# Substitutions in an antibody Fv against UPF0250 protein DDW55_15180

The target was the bacterial UPF0250 protein DDW55_15180, possibly represented here by a single domain. Its site comprised a face of β-strands, together with nearby helices and loops.

Target sequence: MSDEENAEAGKLEFPCQIGIKAMGRQTEQFAEIVKAVVAMHVNDDAIVEVRIRSSSAGKYLSVTCEVQLEDREQMEAIYAAMFEHPDILMTL

Starting Fv: VH: QVQLVQSGAEVKKPGSSVKVSCKASGGTFTNGIVHWVRQAPGQGLEYLGYIHTLSGEYNYNEKFKGRVTITADKSTSTAYMELSSLRSEDTAVYYCARESYASYLEYDFYWGQGTMVTVSS VL: DVVMTQSPLSLPVTLGQPASISCRSSQSILDDDDWTFLYWFQQRPGQSPRRLIYKISGRASGVPDRFSGSGSGTDFTLKISRVEAEDVGVYYCMQQFMLLLTFGQGTKLEIK

All structures and effects on binding were computed, and none was measured. Binder residues are marked HC (heavy chain) or LC (light chain) and numbered sequentially along each chain; unmarked residues belong to the target. Each variant was made from, and compared with, the best design so far.

## The strand face and CDR-H2

LC Trp35→His, in CDR-L1, gave a predicted loss and was dropped. Tryptophan had covered Lys21, Ala22, Met23, Met90, Thr91 and Leu92 and hydrogen-bonded to Ser62. Histidine retained only Leu92, and the neighboring salt bridge from LC Asp34 to Lys21 disappeared. The smaller, more polar ring probably covered this largely nonpolar patch too poorly.

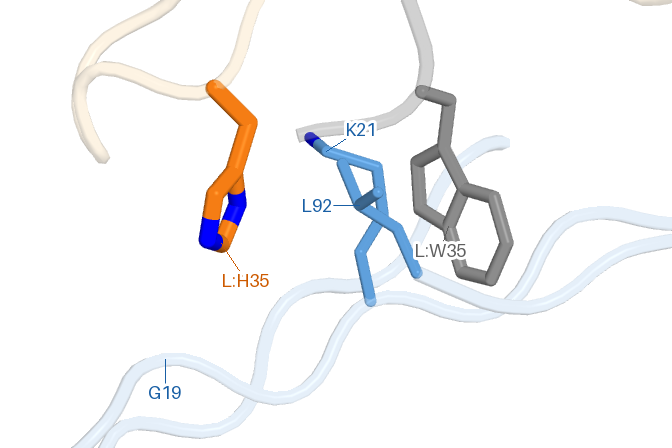
LC Trp35→His near Gly19, Lys21 and Leu92, with the old binder laid onto the new pose (old side chain gray, new orange, target blue). These views use one predicted model apiece and draw its polar contacts as dashes; the discussion ignores those that don't recur across predictions.

A variant combining HC Glu57→Asp with LC Trp35→Phe was more likely to bind, by the model, and became the best design so far. Phenylalanine covered the same residues as tryptophan without the Ser62 hydrogen bond, suggesting that the bond was dispensable. In CDR-H2, the shorter acid switched its salt bridge from Lys59 to Arg25. LC Asp31 also paired with Arg53, while LC Asp34 lost Lys21. Neither substitution could be credited alone.

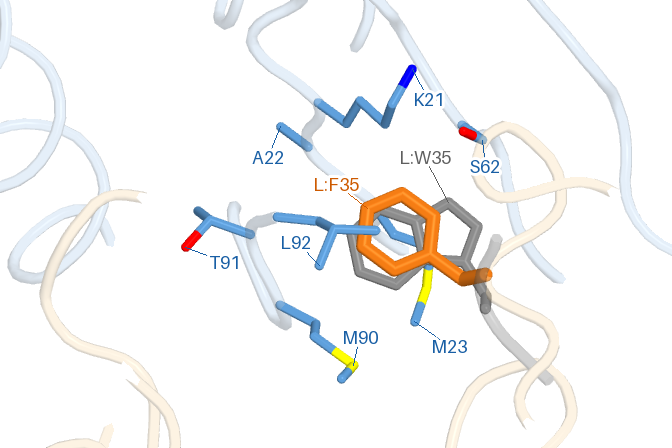
LC Trp35→Phe among Lys21, Met23, Ser62, Met90 and Leu92.

## The Phe83 helix and light-chain surface

HC Ala102→Ser, in CDR-H3, left predicted binding about the same and was not kept. Both small side chains rested against Phe83, and the added hydroxyl found no hydrogen-bond partner on the target.

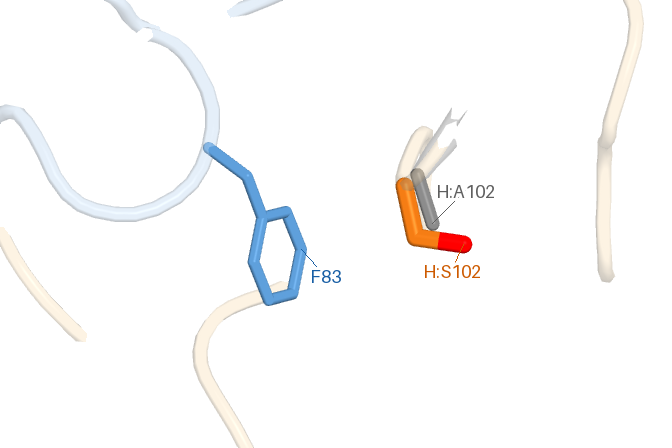
HC Ala102→Ser beside Phe83.

With LC Ile29→Val, the prediction was essentially unchanged, and isoleucine stayed. Neither residue made a lasting target contact from this CDR-L1 position, consistent with tolerance of a slightly shorter side chain.

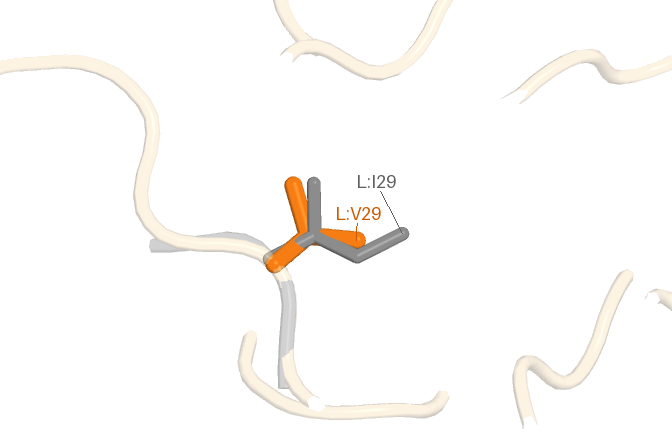
LC Ile29→Val, with no target residue close enough to draw.

The framework substitution LC Tyr54→Ile was neutral in the model and was not adopted. Tyrosine had contacted and hydrogen-bonded to Glu5, whereas isoleucine lay against Met1 and Ser2. New backbone hydrogen bonds, from HC Tyr107 to Met1 and from LC Arg59 to Asp3, may have offset the missing hydroxyl.

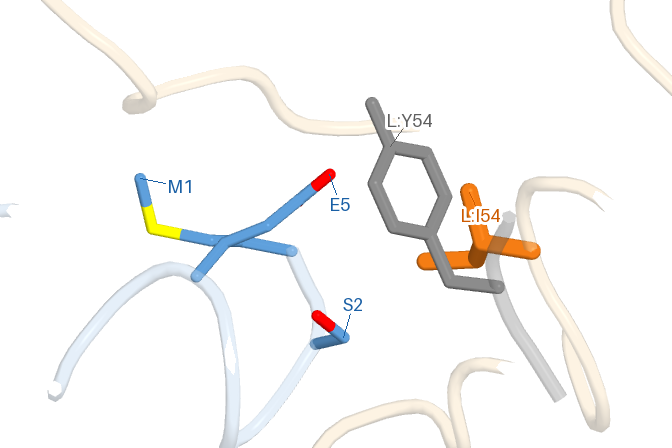
LC Tyr54→Ile with Met1, Ser2 and Glu5.

In CDR-L3, LC Met98→Gln brought no clear predicted change, so methionine remained. Glutamine kept contact with Ser55 and Tyr60, gave up Met23 and added a hydrogen bond to Ser55. Trading a nonpolar contact for a polar one appeared to be an even exchange.

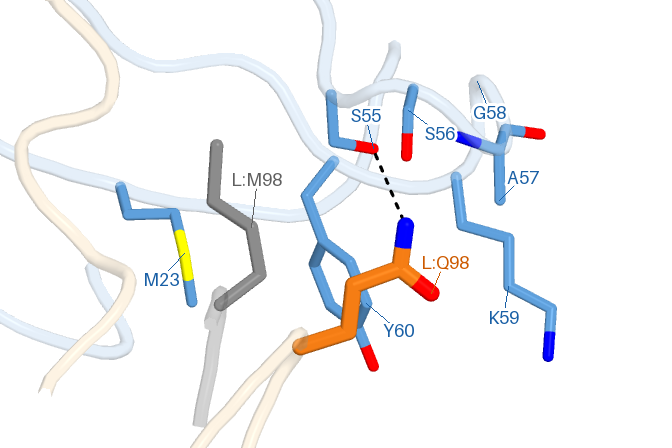
LC Met98→Gln beside Met23 and the segment from Ser55 to Tyr60.

Together, HC Tyr58→Thr and LC Asp32→Ser left the design about as likely to bind, by the model, and neither was retained. HC position 58 bonded to Arg25 through its backbone with either side chain. The serine lost the aspartate's contacts with Lys21 and Leu92, while the backbone of HC Leu105 gained a hydrogen bond to Asn6. The lost contacts were presumably minor or compensated.

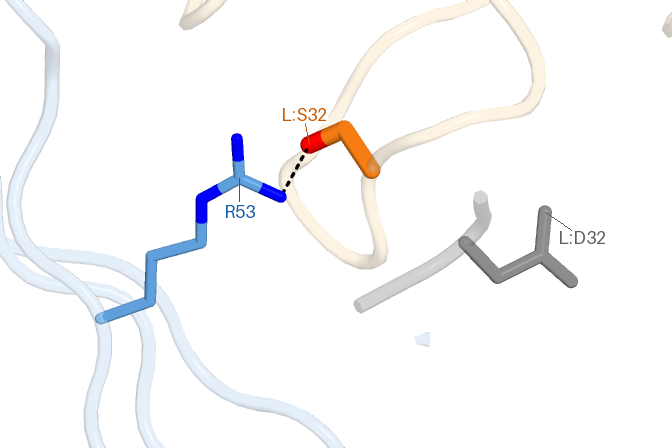
LC Asp32→Ser near Arg53, with the old binder laid onto the new pose.

## CDR-H3 and the adjoining strands

HC Tyr104→Thr made the design less likely to bind, by the model, and was discarded. Tyrosine had nestled among Ala9, Leu12, Ile18, Met75 and Tyr79, but threonine reached only Leu92. A short, polar side chain probably could not fill this hydrophobic pocket. The hydrogen bond from HC Tyr101 to the Leu89 backbone was also lost.

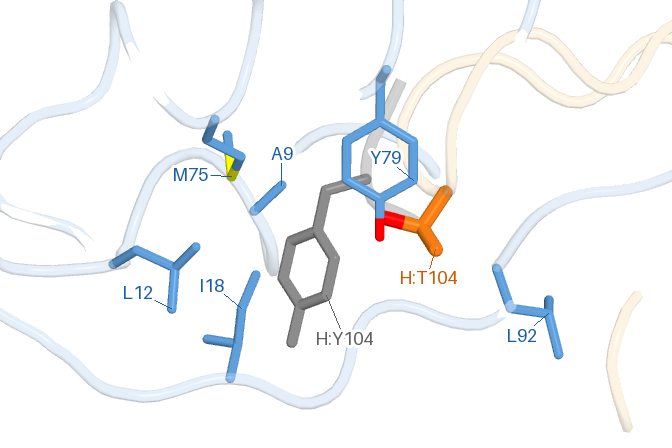
HC Tyr104→Thr with Ala9, Leu12, Ile18, Met75, Tyr79 and Leu92.

Pairing HC Tyr107→Ala with LC Phe35→Asn produced a predicted loss, and both were dropped. The tyrosine had only grazed Ser2 and Asn6, and alanine made no stable contact. Asparagine surrendered the broad strand patch covered by phenylalanine, keeping just a marginal contact with Lys21. This resembled the histidine result and suggested a need for a large hydrophobic ring at LC position 35, although the variant did not separate the two effects.

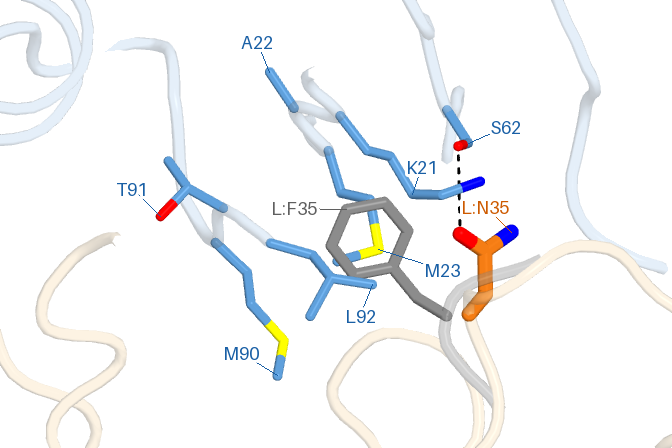
LC Phe35→Asn with Lys21, Met23, Ser62, Met90 and Leu92.

HC Asn31→Ser with HC Leu105→Phe made no appreciable difference to predicted binding and was not carried forward. In CDR-H1, serine stayed against Phe83 and added a hydrogen bond to its backbone. Phenylalanine met Leu12, Tyr79 and Leu92, where leucine had met Glu5 and Ala9. HC Tyr107 gained contacts with Met90 and Thr91 as HC Tyr101 lost Leu89 and Met90, so CDR-H3 seemed to redistribute its contacts without net benefit.

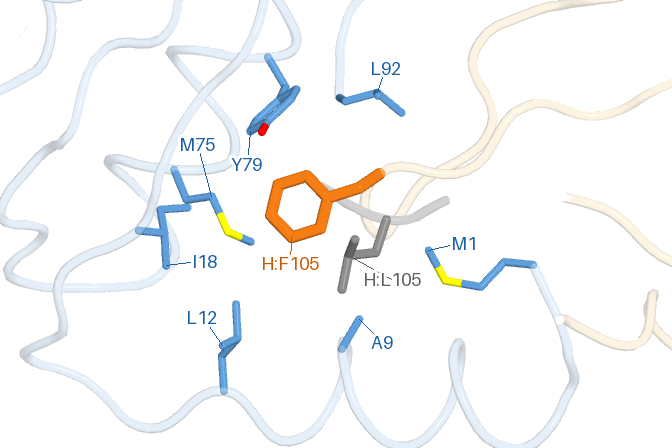
HC Leu105→Phe with surrounding residues including Ala9, Leu12, Tyr79 and Leu92.

## The Ser55 loop and neighboring strands

LC Met98→Asp gave a predicted gain and became the best design so far. Methionine had touched Met23, Ser55 and Tyr60. Aspartate lay against Ala57 and Tyr60 and hydrogen-bonded to Ser55 and the backbone of Ser56, Ala57 and Lys59. A compact carboxylate can gather several backbone NH groups in a loop, which may explain the advantage that the longer, uncharged glutamine lacked. Elsewhere, HC Tyr50 bonded to Lys59 and LC Asp33 to Ser56, while LC Asp31 lost its salt bridge with Arg53.

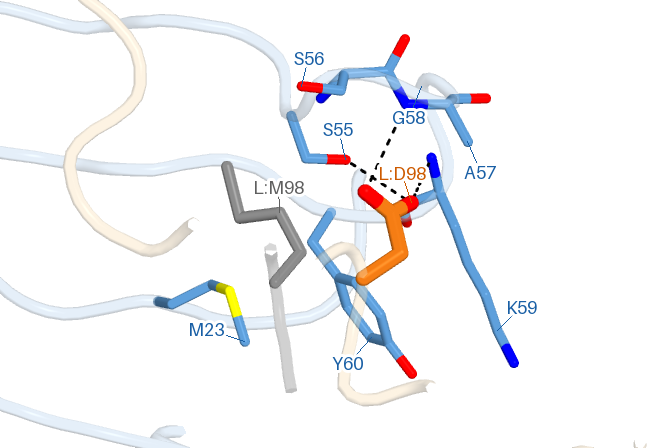
LC Met98→Asp beside Met23 and the segment from Ser55 to Tyr60.

After HC Tyr101→Leu, the model rated binding less likely, and tyrosine was kept. Its ring had spanned Phe83, Leu89, Met90 and Thr91, with a hydrogen bond to the Ile88 backbone. Leucine held only Phe83, and LC Asp98 lost part of its hold on the Ser55 loop. Hydrophobicity alone apparently could not replace the reach and hydrogen bonding of tyrosine.

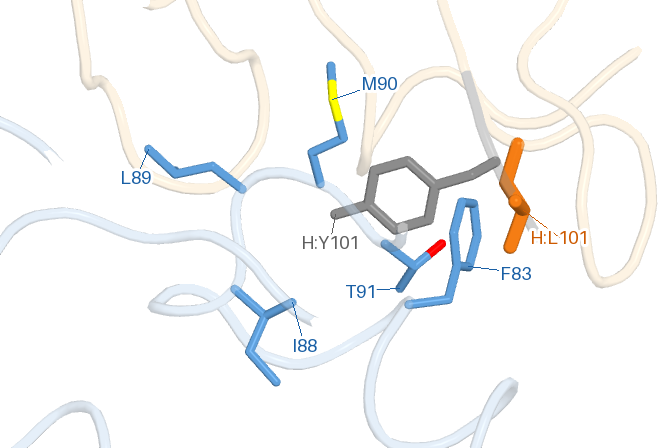
HC Tyr101→Leu with Phe83 and the stretch from Ile88 to Thr91.

LC Asp34→Glu resulted in a predicted loss and was set aside. Both acids formed a salt bridge with Lys21 and a hydrogen bond to Ser62, but glutamate leaned on Arg53 and Ser62 instead of Lys21. LC Phe35 likewise left Lys21 and picked up Arg53, Ser54 and Ser55, and the bonds from HC Tyr50 to Lys59 and LC Asp33 to Ser56 vanished. The extra methylene may have displaced CDR-L1 along the strands.

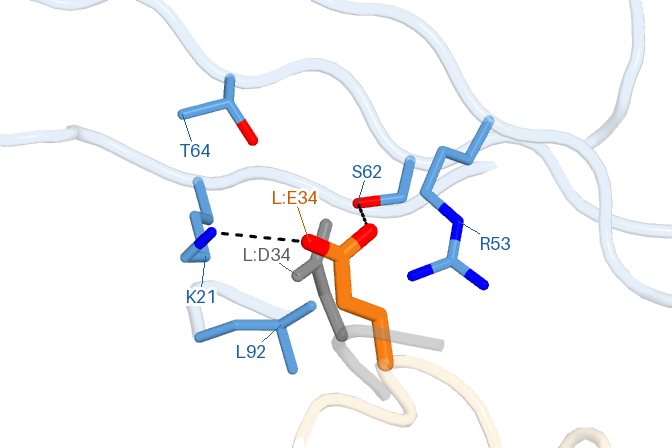
LC Asp34→Glu among Lys21, Arg53, Ser62, Thr64 and Leu92.

The CDR-H3 variant HC Glu99→Leu was less likely to bind, by the model, and was not retained. Leucine made fuller contact with Met90 than glutamate had, so local contacts did not explain the result. The cost may have been indirect: HC Tyr50 and HC Tyr58 lost hydrogen bonds to Lys59, and HC Leu105 parted from Ala9.

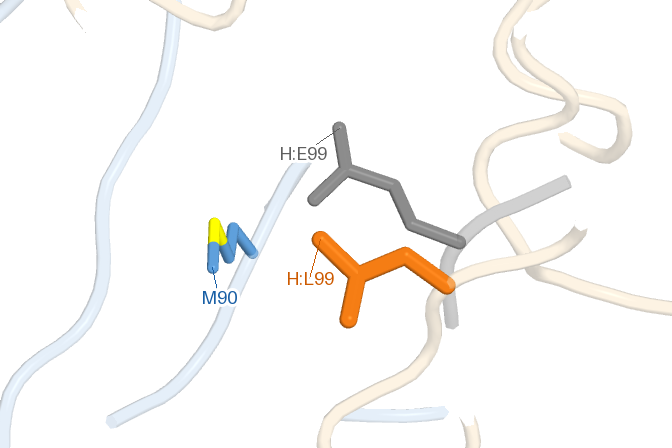
HC Glu99→Leu beside Met90.

## CDR-L2 and the target's termini

LC Lys55→Arg yielded a predicted gain and was kept. Lysine had only brushed Leu92, whereas arginine lay against both Leu92 and Met1 and formed a backbone-to-backbone hydrogen bond with Met1. Since the charge was unchanged, greater reach and a broader end group probably helped it span the termini. HC Ile33 also gained contact with Met90, although HC Ala102 left Phe83, and LC Asp33 and LC Asp34 lost their hydrogen bonds to Ser56 and Ser62.

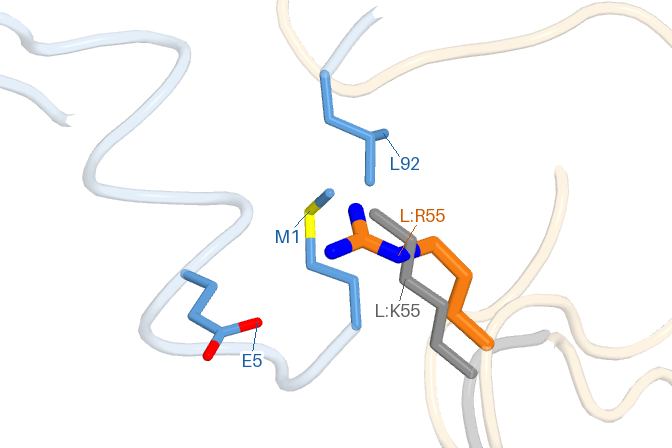
LC Lys55→Arg with Met1, Glu5 and Leu92.

## The whole interface

The best design overall carried HC Glu57→Asp, LC Trp35→Phe, LC Met98→Asp and LC Lys55→Arg. By the model, it was far more likely to bind than the starting Fv, and its interface was predicted with confidence.

Final Fv: VH: QVQLVQSGAEVKKPGSSVKVSCKASGGTFTNGIVHWVRQAPGQGLEYLGYIHTLSGDYNYNEKFKGRVTITADKSTSTAYMELSSLRSEDTAVYYCARESYASYLEYDFYWGQGTMVTVSS VL: DVVMTQSPLSLPVTLGQPASISCRSSQSILDDDDFTFLYWFQQRPGQSPRRLIYRISGRASGVPDRFSGSGSGTDFTLKISRVEAEDVGVYYCMQQFDLLLTFGQGTKLEIK

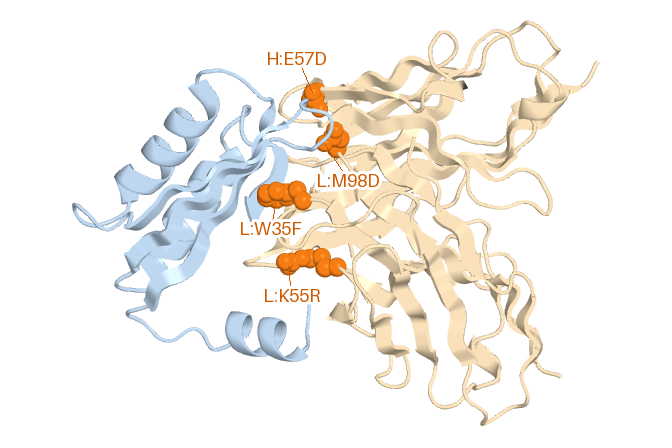
The final complex, with the target pale blue, the binder pale orange and the side chains that differ from the start as orange spheres.

The predictions favored an interface built around aromatic side chains: LC Phe35 on the strand patch of Met23, Met90 and Leu92, HC Tyr104 in the pocket lined by Leu12, Ile18, Met75 and Tyr79, and HC Tyr101 beside Phe83. Around these, they favored short acids, with LC Asp98 at the Ser55 loop and LC Asp34 at Lys21, as well as LC Arg55 across the termini. HC Asp57 paired with Arg25, although its contribution was never isolated.

The changes to avoid, by the model, were replacing those aromatics with small polar or aliphatic residues, lengthening LC Asp34, and exchanging HC Glu99 for leucine.